# Mutating a nanobody against an OmpR/PhoB-type domain

The nanobody covered a largely helical surface of an OmpR/PhoB-type domain-containing protein from Hyphomicrobiales, where a patch of hydrophobic side chains is bordered by lysines and loops. All the structures and binding outcomes described here came from computation, and none was measured.

Target sequence: MRCANGHCKNVLEFGDLSLDLHARQACVHGRPLDLINKEYQMLELLCLCSGQVVSKETFLVHLYGGIDEPETKIIDVFICKLRKKIGRETHDTVLIETVWGRGYRVNAEALA

Starting nanobody: EVQLVESGGGLVQAGGSLRLSCVASGIDIDDNVLAWYRQPPGNERDWVATIFDALIDYADSVKGRFTVSRDNAKNTLYLQMNSLEPEDTATYYCWDYDNDIWGQGTLVTVSS

A model of the two together, with the target as the first chain:
Amino acid sequence: MRCANGHCKNVLEFGDLSLDLHARQACVHGRPLDLINKEYQMLELLCLCSGQVVSKETFLVHLYGGIDEPETKIIDVFICKLRKKIGRETHDTVLIETVWGRGYRVNAEALA
Amino acid sequence: EVQLVESGGGLVQAGGSLRLSCVASGIDIDDNVLAWYRQPPGNERDWVATIFDALIDYADSVKGRFTVSRDNAKNTLYLQMNSLEPEDTATYYCWDYDNDIWGQGTLVTVSS
């Protein structure tokens, strides 16, 4: 299927952040982020859900497939790690928003 | 190659203390999300504690009795176990969440 208006289905963009879903590569300001597979999977899920809240349980199922899941708190730790890597490239601009009591989402203002 | 090697297990009386070590190679323990797990005889592995950067979290069953620490110069993760109970009897493992690598385990036996 061809991209309409120059927009490809395989590339998602959120301000300075871009995800190439086919290459499984995230970039900030055109520079690749050094993400491990789990970090990429979490970022991809957040971006595919675009502005919707992703619960910690949803992250766990996505990462572990319901098998030998660690405690939900590990999601908080990986989000912290992911924010640190993204913030290094965006000068600490917050892209991933905590929705207290519910989970995490991509900052809706990054889509404007 | 990433390797984790646990040591320090042994036989200890209830109320006693023991310090476990997990020596890492192929990673910098400061960069990865690391954890202690334990597997009681005939049971599933249970989460004990997780550490990333300055963030440390403990299972409720060990809070106040177990302390995680690290020595970056030796690339070693520690688990200080105090006020041990027979229910703490298990093989203790360290785990690297980033690489999904387990150590070989070290057996702790707490006699009543």
């Amino acid at each position: 299927m061809r991209c309409a208006n120059g927009h490809c289905k395989n590339v998602l963009e959120f301000g300075d952040l871009s995800l190439d879903l086919h290459a499984r590569q995230a970039c900030v300001h055109g520079r690749p982020l050094d993400l491990i597979n789990k970090e990429y999977q979490m970022l991809e899920l957040l971006c595919l859900c675009s502005g919707q809240v992703v619960s910690k349980e949803t992250f766990l199922v996505h990462l572990y497939g319901g098998i030998d899941e660690p405690e939900t708190k590990i999601i908080d730790v990986f989000i912290c790690k992911l924010r640190k890597k993204i913030g290094r490239e965006t000068h600490d601009t917050v892209l991933i928003e905590t929705v207290w009591g519910r989970g995490y989402r991509v900052n809706a203002e990054a889509l404007a | 190659e990433v390797q984790l090697v646990e040591s320090g297990g042994g036989l200890v009386q209830a109320g006693g203390s023991l310090r476990l070590s997990c020596v890492a190679s192929g990673i910098d323990i400061d960069d990865n999300v690391l954890a202690w797990y334990r597997q009681p005889p005939g049971n599933e592995r249970d989460w004990v504690a997780t550490i990333f950067d300055a963030l440390i979290d403990y299972a409720d069953s060990v809070k106040g009795r177990f302390t995680v620490s690290r020595d970056n110069a030796k690339n070693t993760l520690y688990l200080q176990m105090n006020s041990l109970e027979p229910e703490d009897t298990a093989t203790y493992y360290c785990w690297d969440y980033d690489n999904d690598i387990w150590g070989q385990g070290t057996l702790v036996t707490v006699s009543s």

Numbering runs sequentially along each chain and follows no antibody scheme. In the starting model, the binder's V33 (CDR1), F52 and L55 (CDR2) covered the target's V77, F78, C80 and K81, while Y97 (CDR3) lay against the target's P70, I74 and F78. Around them, binder aspartates D57, D98 and D100 paired with target lysines K73, K81 and K38, respectively. Each mutant was made from, and compared with, the incumbent, meaning the best design up to that point.

## 1. Positions 52, 55, 57 and 98

Changing F to L at position 52, L to P at 55, D to Y at 57 and D to N at 98 was computed to be unfavorable. The mutant could not be placed reliably on the target. It lacked the charges that had paired with target K73 and K81, a plausible cost, though no single mutation could be blamed.

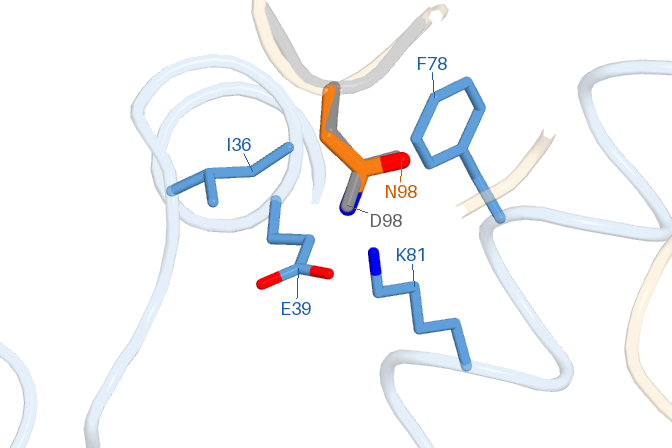
D to N at position 98, overlaid on the earlier pose near target I36, E39 and K81, with the old side chain gray, the new one orange and target residues blue. In every panel, a dashed line is a polar contact in that particular model; the text counts only contacts that most of the models share.

## 2. Position 52

F to Q at position 52, alone, gave a poorer predicted binder with no dependable docking. The phenylalanine had rested on target V77, C80 and K81, and a polar amide presumably covered that greasy surface less well.

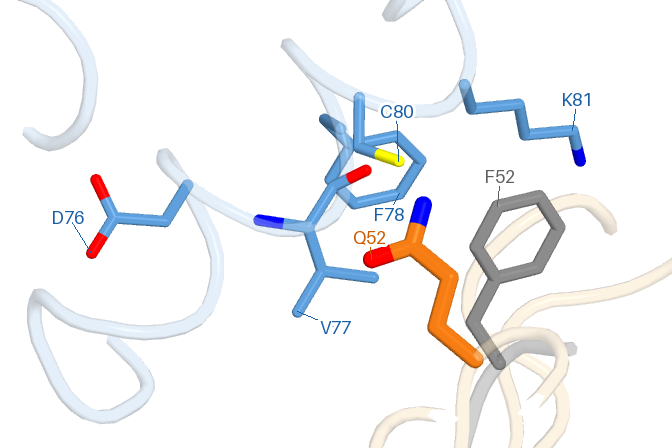
F to Q at position 52, overlaid on the earlier pose near target V77, C80 and K81.

## 3. Positions 33, 52, 54 and 57

With V to I at position 33, F to Y at 52, A to T at 54 and D to S at 57, the modelled interface deteriorated. Two side chains touching target V77 grew while the charge facing target K73 disappeared. Either could have mattered, but the pose was too uncertain to tell.

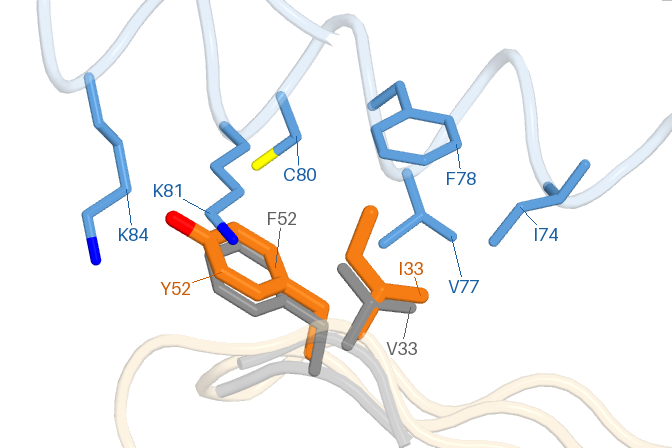
V to I at position 33 and F to Y at 52, with target V77, F78 and K81.

## 4. Positions 52, 55, 57 and 100

The mutant with F to Y at position 52, L to F at 55, D to E at 57 and D to Y at 100 was predicted to bind more weakly. Its contacts could not be assigned. The tyrosine at 100 could not replace the salt bridge to target K38, and added bulk near target C80 may also have hurt.

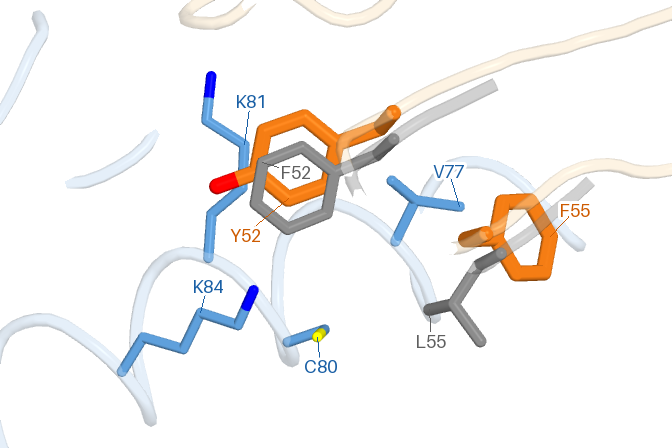
F to Y at position 52 and L to F at 55, with target V77, C80 and K84.

## 5. Position 97

Y to I at position 97 was computed to be unfavorable. The tyrosine had spanned target P70, I74 and F78, with its backbone hydrogen-bonded to target K38. No trustworthy pose emerged, but a shorter, branched side chain probably could not substitute for the broad ring.

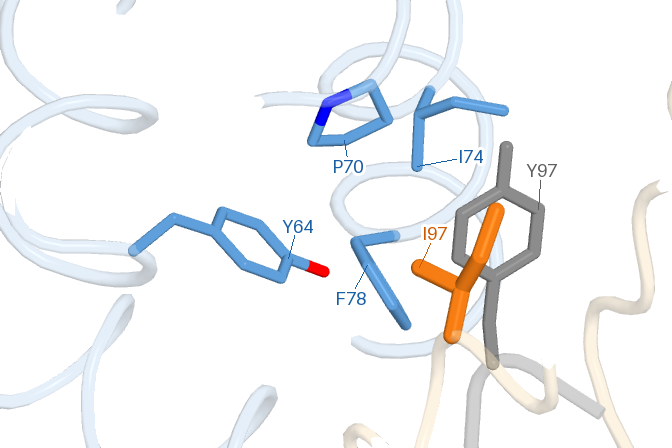
Y to I at position 97, with target Y64, P70, I74 and F78.

## 6. Positions 52 and 55

F to L at position 52 with L to F at 55 made a poorer predicted binder, of uncertain orientation. Both original residues had touched target C80. Since the swap preserved composition, the location of the ring appeared to matter beyond the overall hydrophobicity of CDR2.

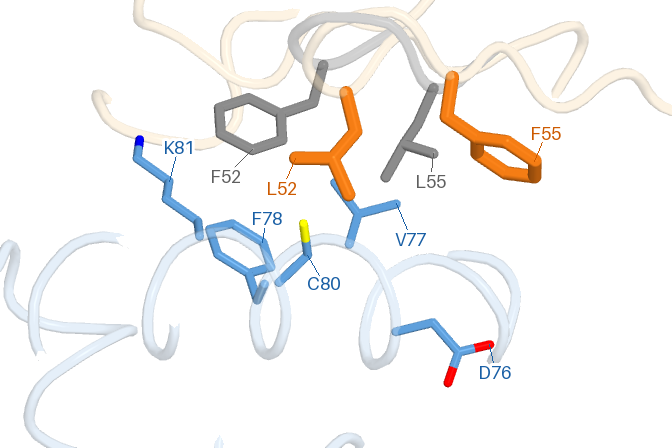
F to L at position 52 and L to F at 55, overlaid on the earlier pose near target V77, C80 and K81.

## 7. Position 54

A to T at position 54 left predicted binding essentially unchanged. Neither residue made a persistent contact with the target, which likely explains the indifference. The starting design remained the incumbent.

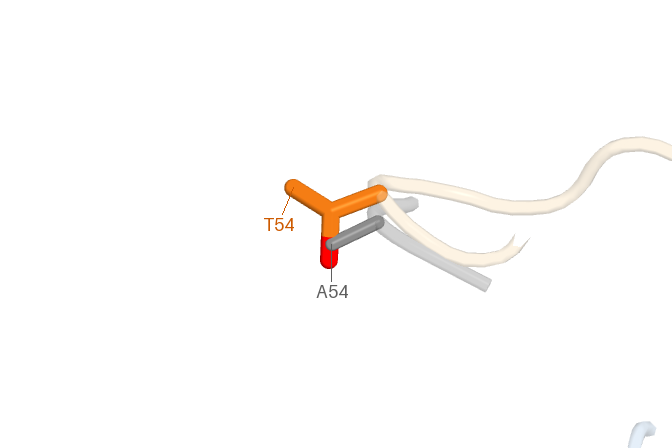
A to T at position 54, with no target residue near enough to draw.

## 8. Positions 52, 53, 57 and 98

The modelled interface deteriorated with F to W at position 52, D to E at 53, D to Q at 57 and D to G at 98. No reliable complex was obtained. The acidic partners of target K73 and K81 were both gone, and the tryptophan's effect could not be separated from those losses.

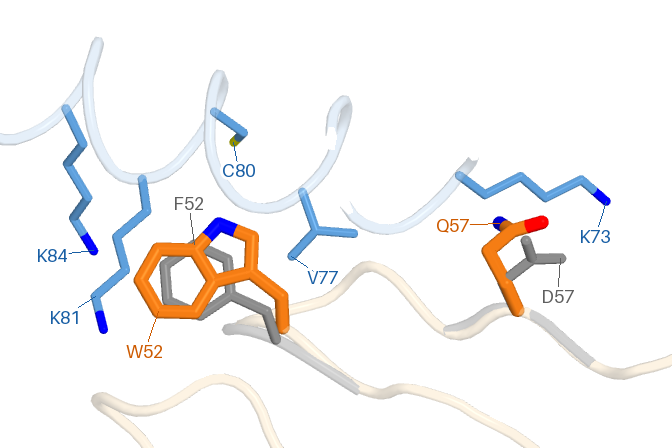
F to W at position 52 and D to Q at 57, overlaid on the earlier pose near target K73, V77 and K81.

## 9. Positions 30, 50, 52 and 57

The mutant with D to S at position 30, T to I at 50, F to W at 52 and D to E at 57 was predicted to bind more tightly and became the incumbent. W52 lay across target C80, K81 and K84, giving up V77. I50 met target K73 and V77, where threonine had only grazed I74.

The binder's S30 stayed clear of the interface, and E57 merely brushed target K73 in place of the former salt bridge. Binder W47 and W95 gained contacts with target K73 and P70, respectively. Broader hydrophobic coverage was a reasonable explanation, although no mutation was isolated.

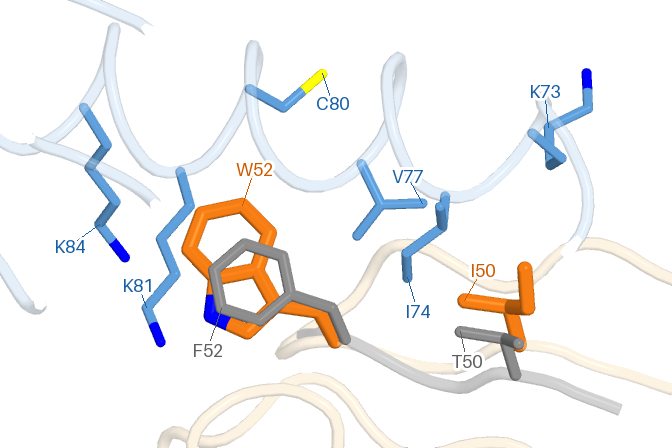
F to W at position 52 and T to I at 50, with target K73, V77, C80, K81 and K84.

## 10. Positions 31, 53, 97 and 98

D to G at position 31, D to L at 53, Y to P at 97 and D to V at 98 were together computed to be strongly unfavorable. The binding geometry was unresolved. Likely costs included the salt bridges from binder D53 and D98 to target K84 and K81, and the ring over target P70, I74 and F78.

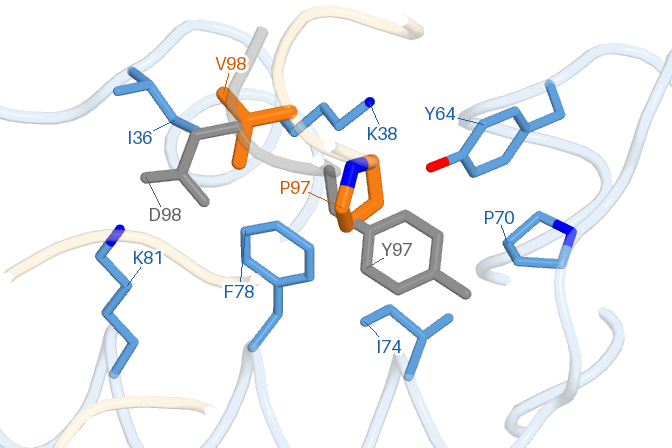
Y to P at position 97 and D to V at 98, overlaid on the earlier pose near target I36, P70, F78 and K81.

## 11. Positions 55 and 100

With L to S at position 55 and D to T at 100, the modelled interface improved, and both were carried forward. S55 relinquished the leucine's contacts with target V77 and C80, while T100 traded a salt bridge to target K38 for contact with target Y64.

Elsewhere, binder D31 gained contact with target I36 and a salt bridge to K81, despite approaching the target's like-charged E39. Binder W52 left target C80 and K84, and W47 left target E71. The benefit may therefore have come from a reseating of the whole nanobody.

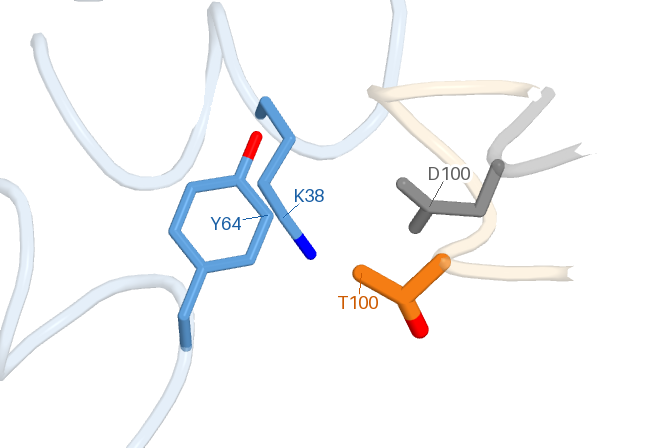
D to T at position 100, with target K38 and Y64.

## 12. Positions 50, 57, 97 and 98

I to V at position 50, E to S at 57, Y to L at 97 and D to N at 98 produced a much poorer predicted binder. V50 rested against target I74, but the salt bridge that E57 had by now formed with target K73 became a hydrogen bond, and L97 fell short of target F78. N98 touched target I36 and F78 but lost the aspartate's hydrogen bonds to the backbone of target N37 and K38. A carboxylate suits the exposed amides at the start of a helix, so that loss may have been costly.

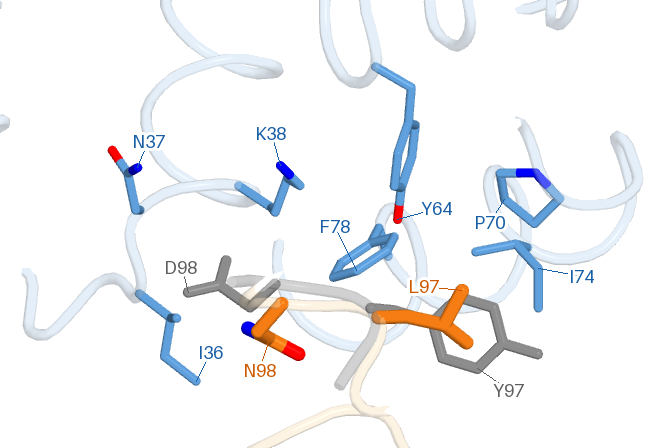
Y to L at position 97 and D to N at 98, with target N37, K38, I74 and F78.

## 13. Position 50

I to T at position 50, a return to the starting residue, was computed to be favorable and gave the new incumbent. The isoleucine had come to only skim target I74, and threonine made no lasting contact, so the contacts did not explain the gain. A mutation inherited from a favorable group was evidently not needed in this background.

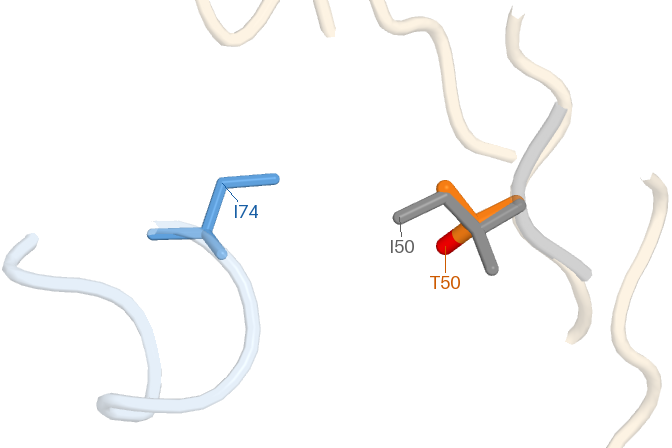
I to T at position 50, with target I74.

## 14. Positions 32, 52, 54 and 57

The mutant with N to R at position 32, W to Y at 52, A to T at 54 and E to S at 57 was predicted to bind far more weakly. R32 made fuller contact with target I36, but Y52 kept target V77 without K81, and S57 lost target K73. Binder D53 also lost its salt bridge to target K81, and D31 its contact with target I36. Poorer engagement of the lysines was a likely cause.

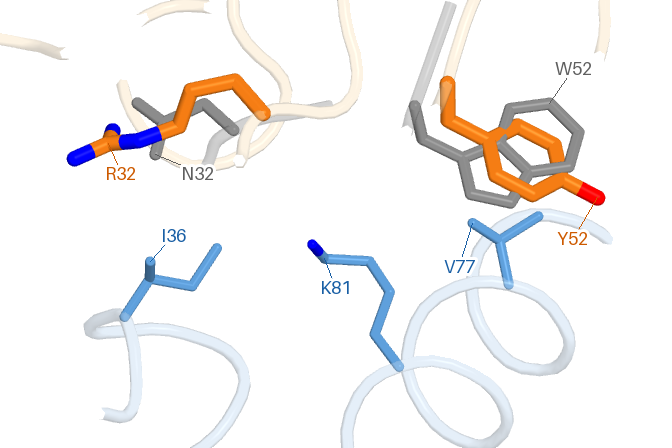
W to Y at position 52 and N to R at 32, with target I36, V77 and K81.

## 15. Positions 32, 52, 97 and 99

With N to R at position 32, W to N at 52, Y to W at 97 and N to Y at 99, the modelled interface deteriorated sharply. No credible placement remained. Binder N32 and N99 had made only glancing contacts, so suspicion fell on replacing W52 and Y97, which had covered target V77, K81, P70 and I74.

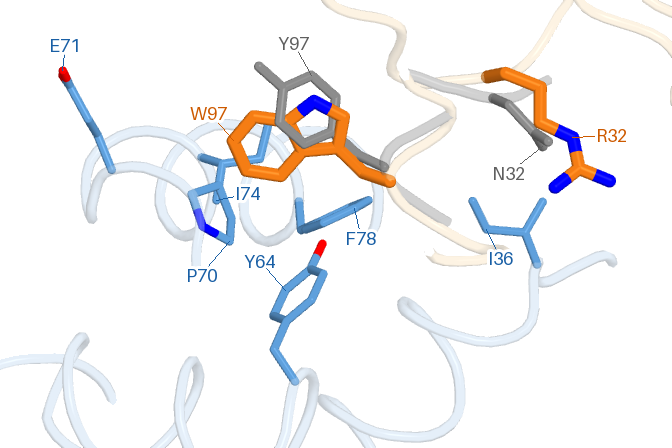
Y to W at position 97 and N to R at 32, with target I36, Y64, P70 and I74.

## 16. Position 100

T to A at position 100 was computed to be highly unfavorable. Alanine still touched target Y64, and binder Y97 even regained contact with target F78, leaving the large drop unexplained by contacts. Threonine's branching or hydroxyl may have supported the CDR3 conformation.

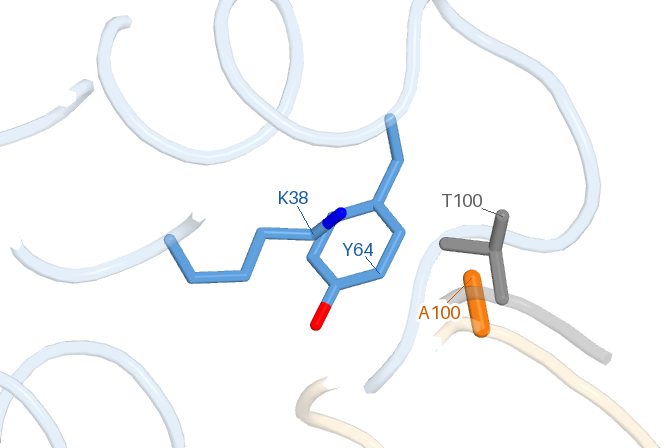
T to A at position 100, with target K38 and Y64.

## 17. Positions 31, 53, 97 and 98

D to Y at position 31, D to N at 53, Y to N at 97 and D to P at 98 gave a far poorer predicted binder, with no interpretable pose. The mutations removed the acids paired with target K81 and K85, the ring on target P70 and I74, and the carboxylate at target N37 and K38. Any of these could have contributed.

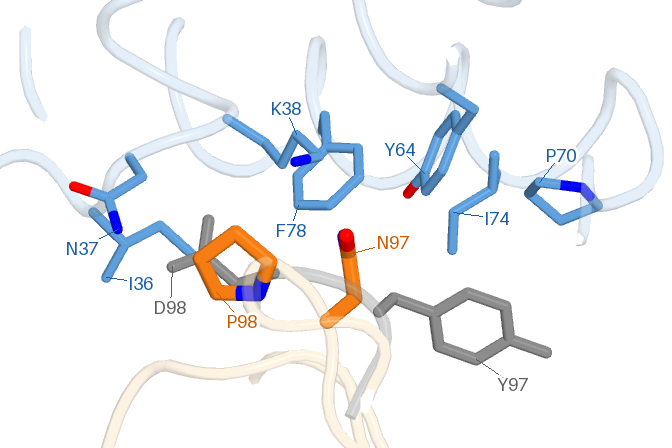
D to P at position 98 and Y to N at 97, overlaid on the earlier pose near target N37, K38, P70 and I74.

## 18. Positions 31, 32, 95 and 100

The mutant with D to W at position 31, N to W at 32, W to H at 95 and T to W at 100 was predicted to bind much more weakly. W31 reached target D34, I36 and K85, W32 met target I36, and W100 spread over target Y64, D68, E69 and P70. This extra coverage apparently did not offset the loss of binder D31's salt bridges to target K81 and K85 and of W95's contact with target D68.

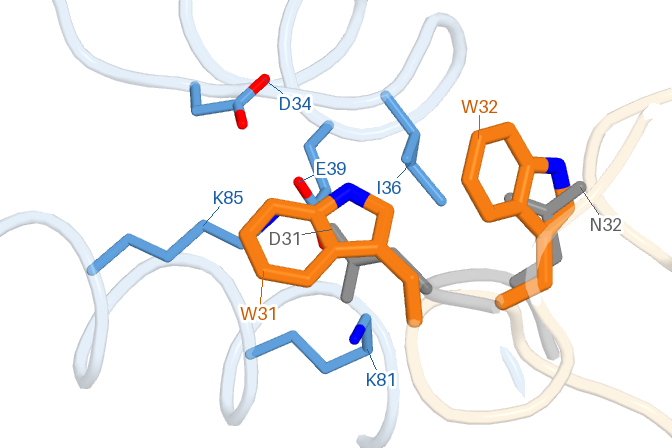
D to W at position 31 and N to W at 32, with target D34, I36, K81 and K85.

## The resulting design and the target's preferences

The best design was mutant 13, a far better predicted binder than the start, with an interface modelled at moderate confidence. It carried D to S at position 30, F to W at 52, L to S at 55, D to E at 57 and D to T at 100.

Final nanobody: EVQLVESGGGLVQAGGSLRLSCVASGIDISDNVLAWYRQPPGNERDWVATIWDASIEYADSVKGRFTVSRDNAKNTLYLQMNSLEPEDTATYYCWDYDNTIWGQGTLVTVSS

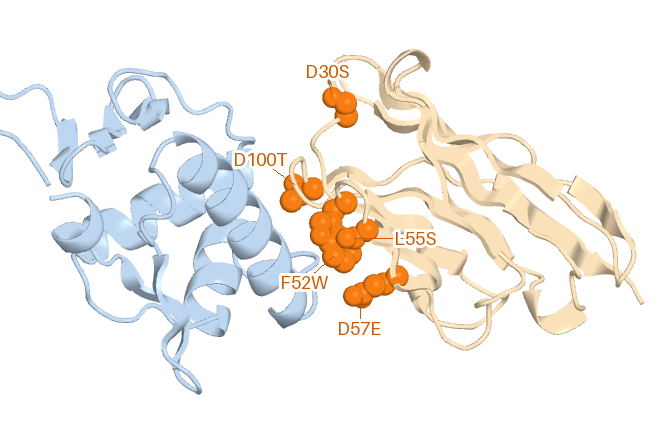
The final complex, with the target pale blue, the binder pale orange and side chains that differ from the start as orange spheres.

The predictions favored a hydrophobic center, with binder V33 on target I74, V77, F78 and K81, a large aromatic at 52 against target V77 and K81, and tyrosine at 97 over target P70 and I74. Single mutations supported the rings at 52 and 97, as well as threonine over alanine at 100, beside target Y64.

Around that center they favored acids, though the evidence came from combined mutations. Binder D31 paired with target K81 and K85, D53 with target K81, and E57 with target K73, while D98 hydrogen-bonded to the target backbone at N37 and K38. Binder positions 30, 50, 54 and 55 accommodated small residues with no lasting contact. The predictions argued against stripping away those acids, replacing the central rings with aliphatic or small polar side chains, and adding bulk at the expense of charge pairing.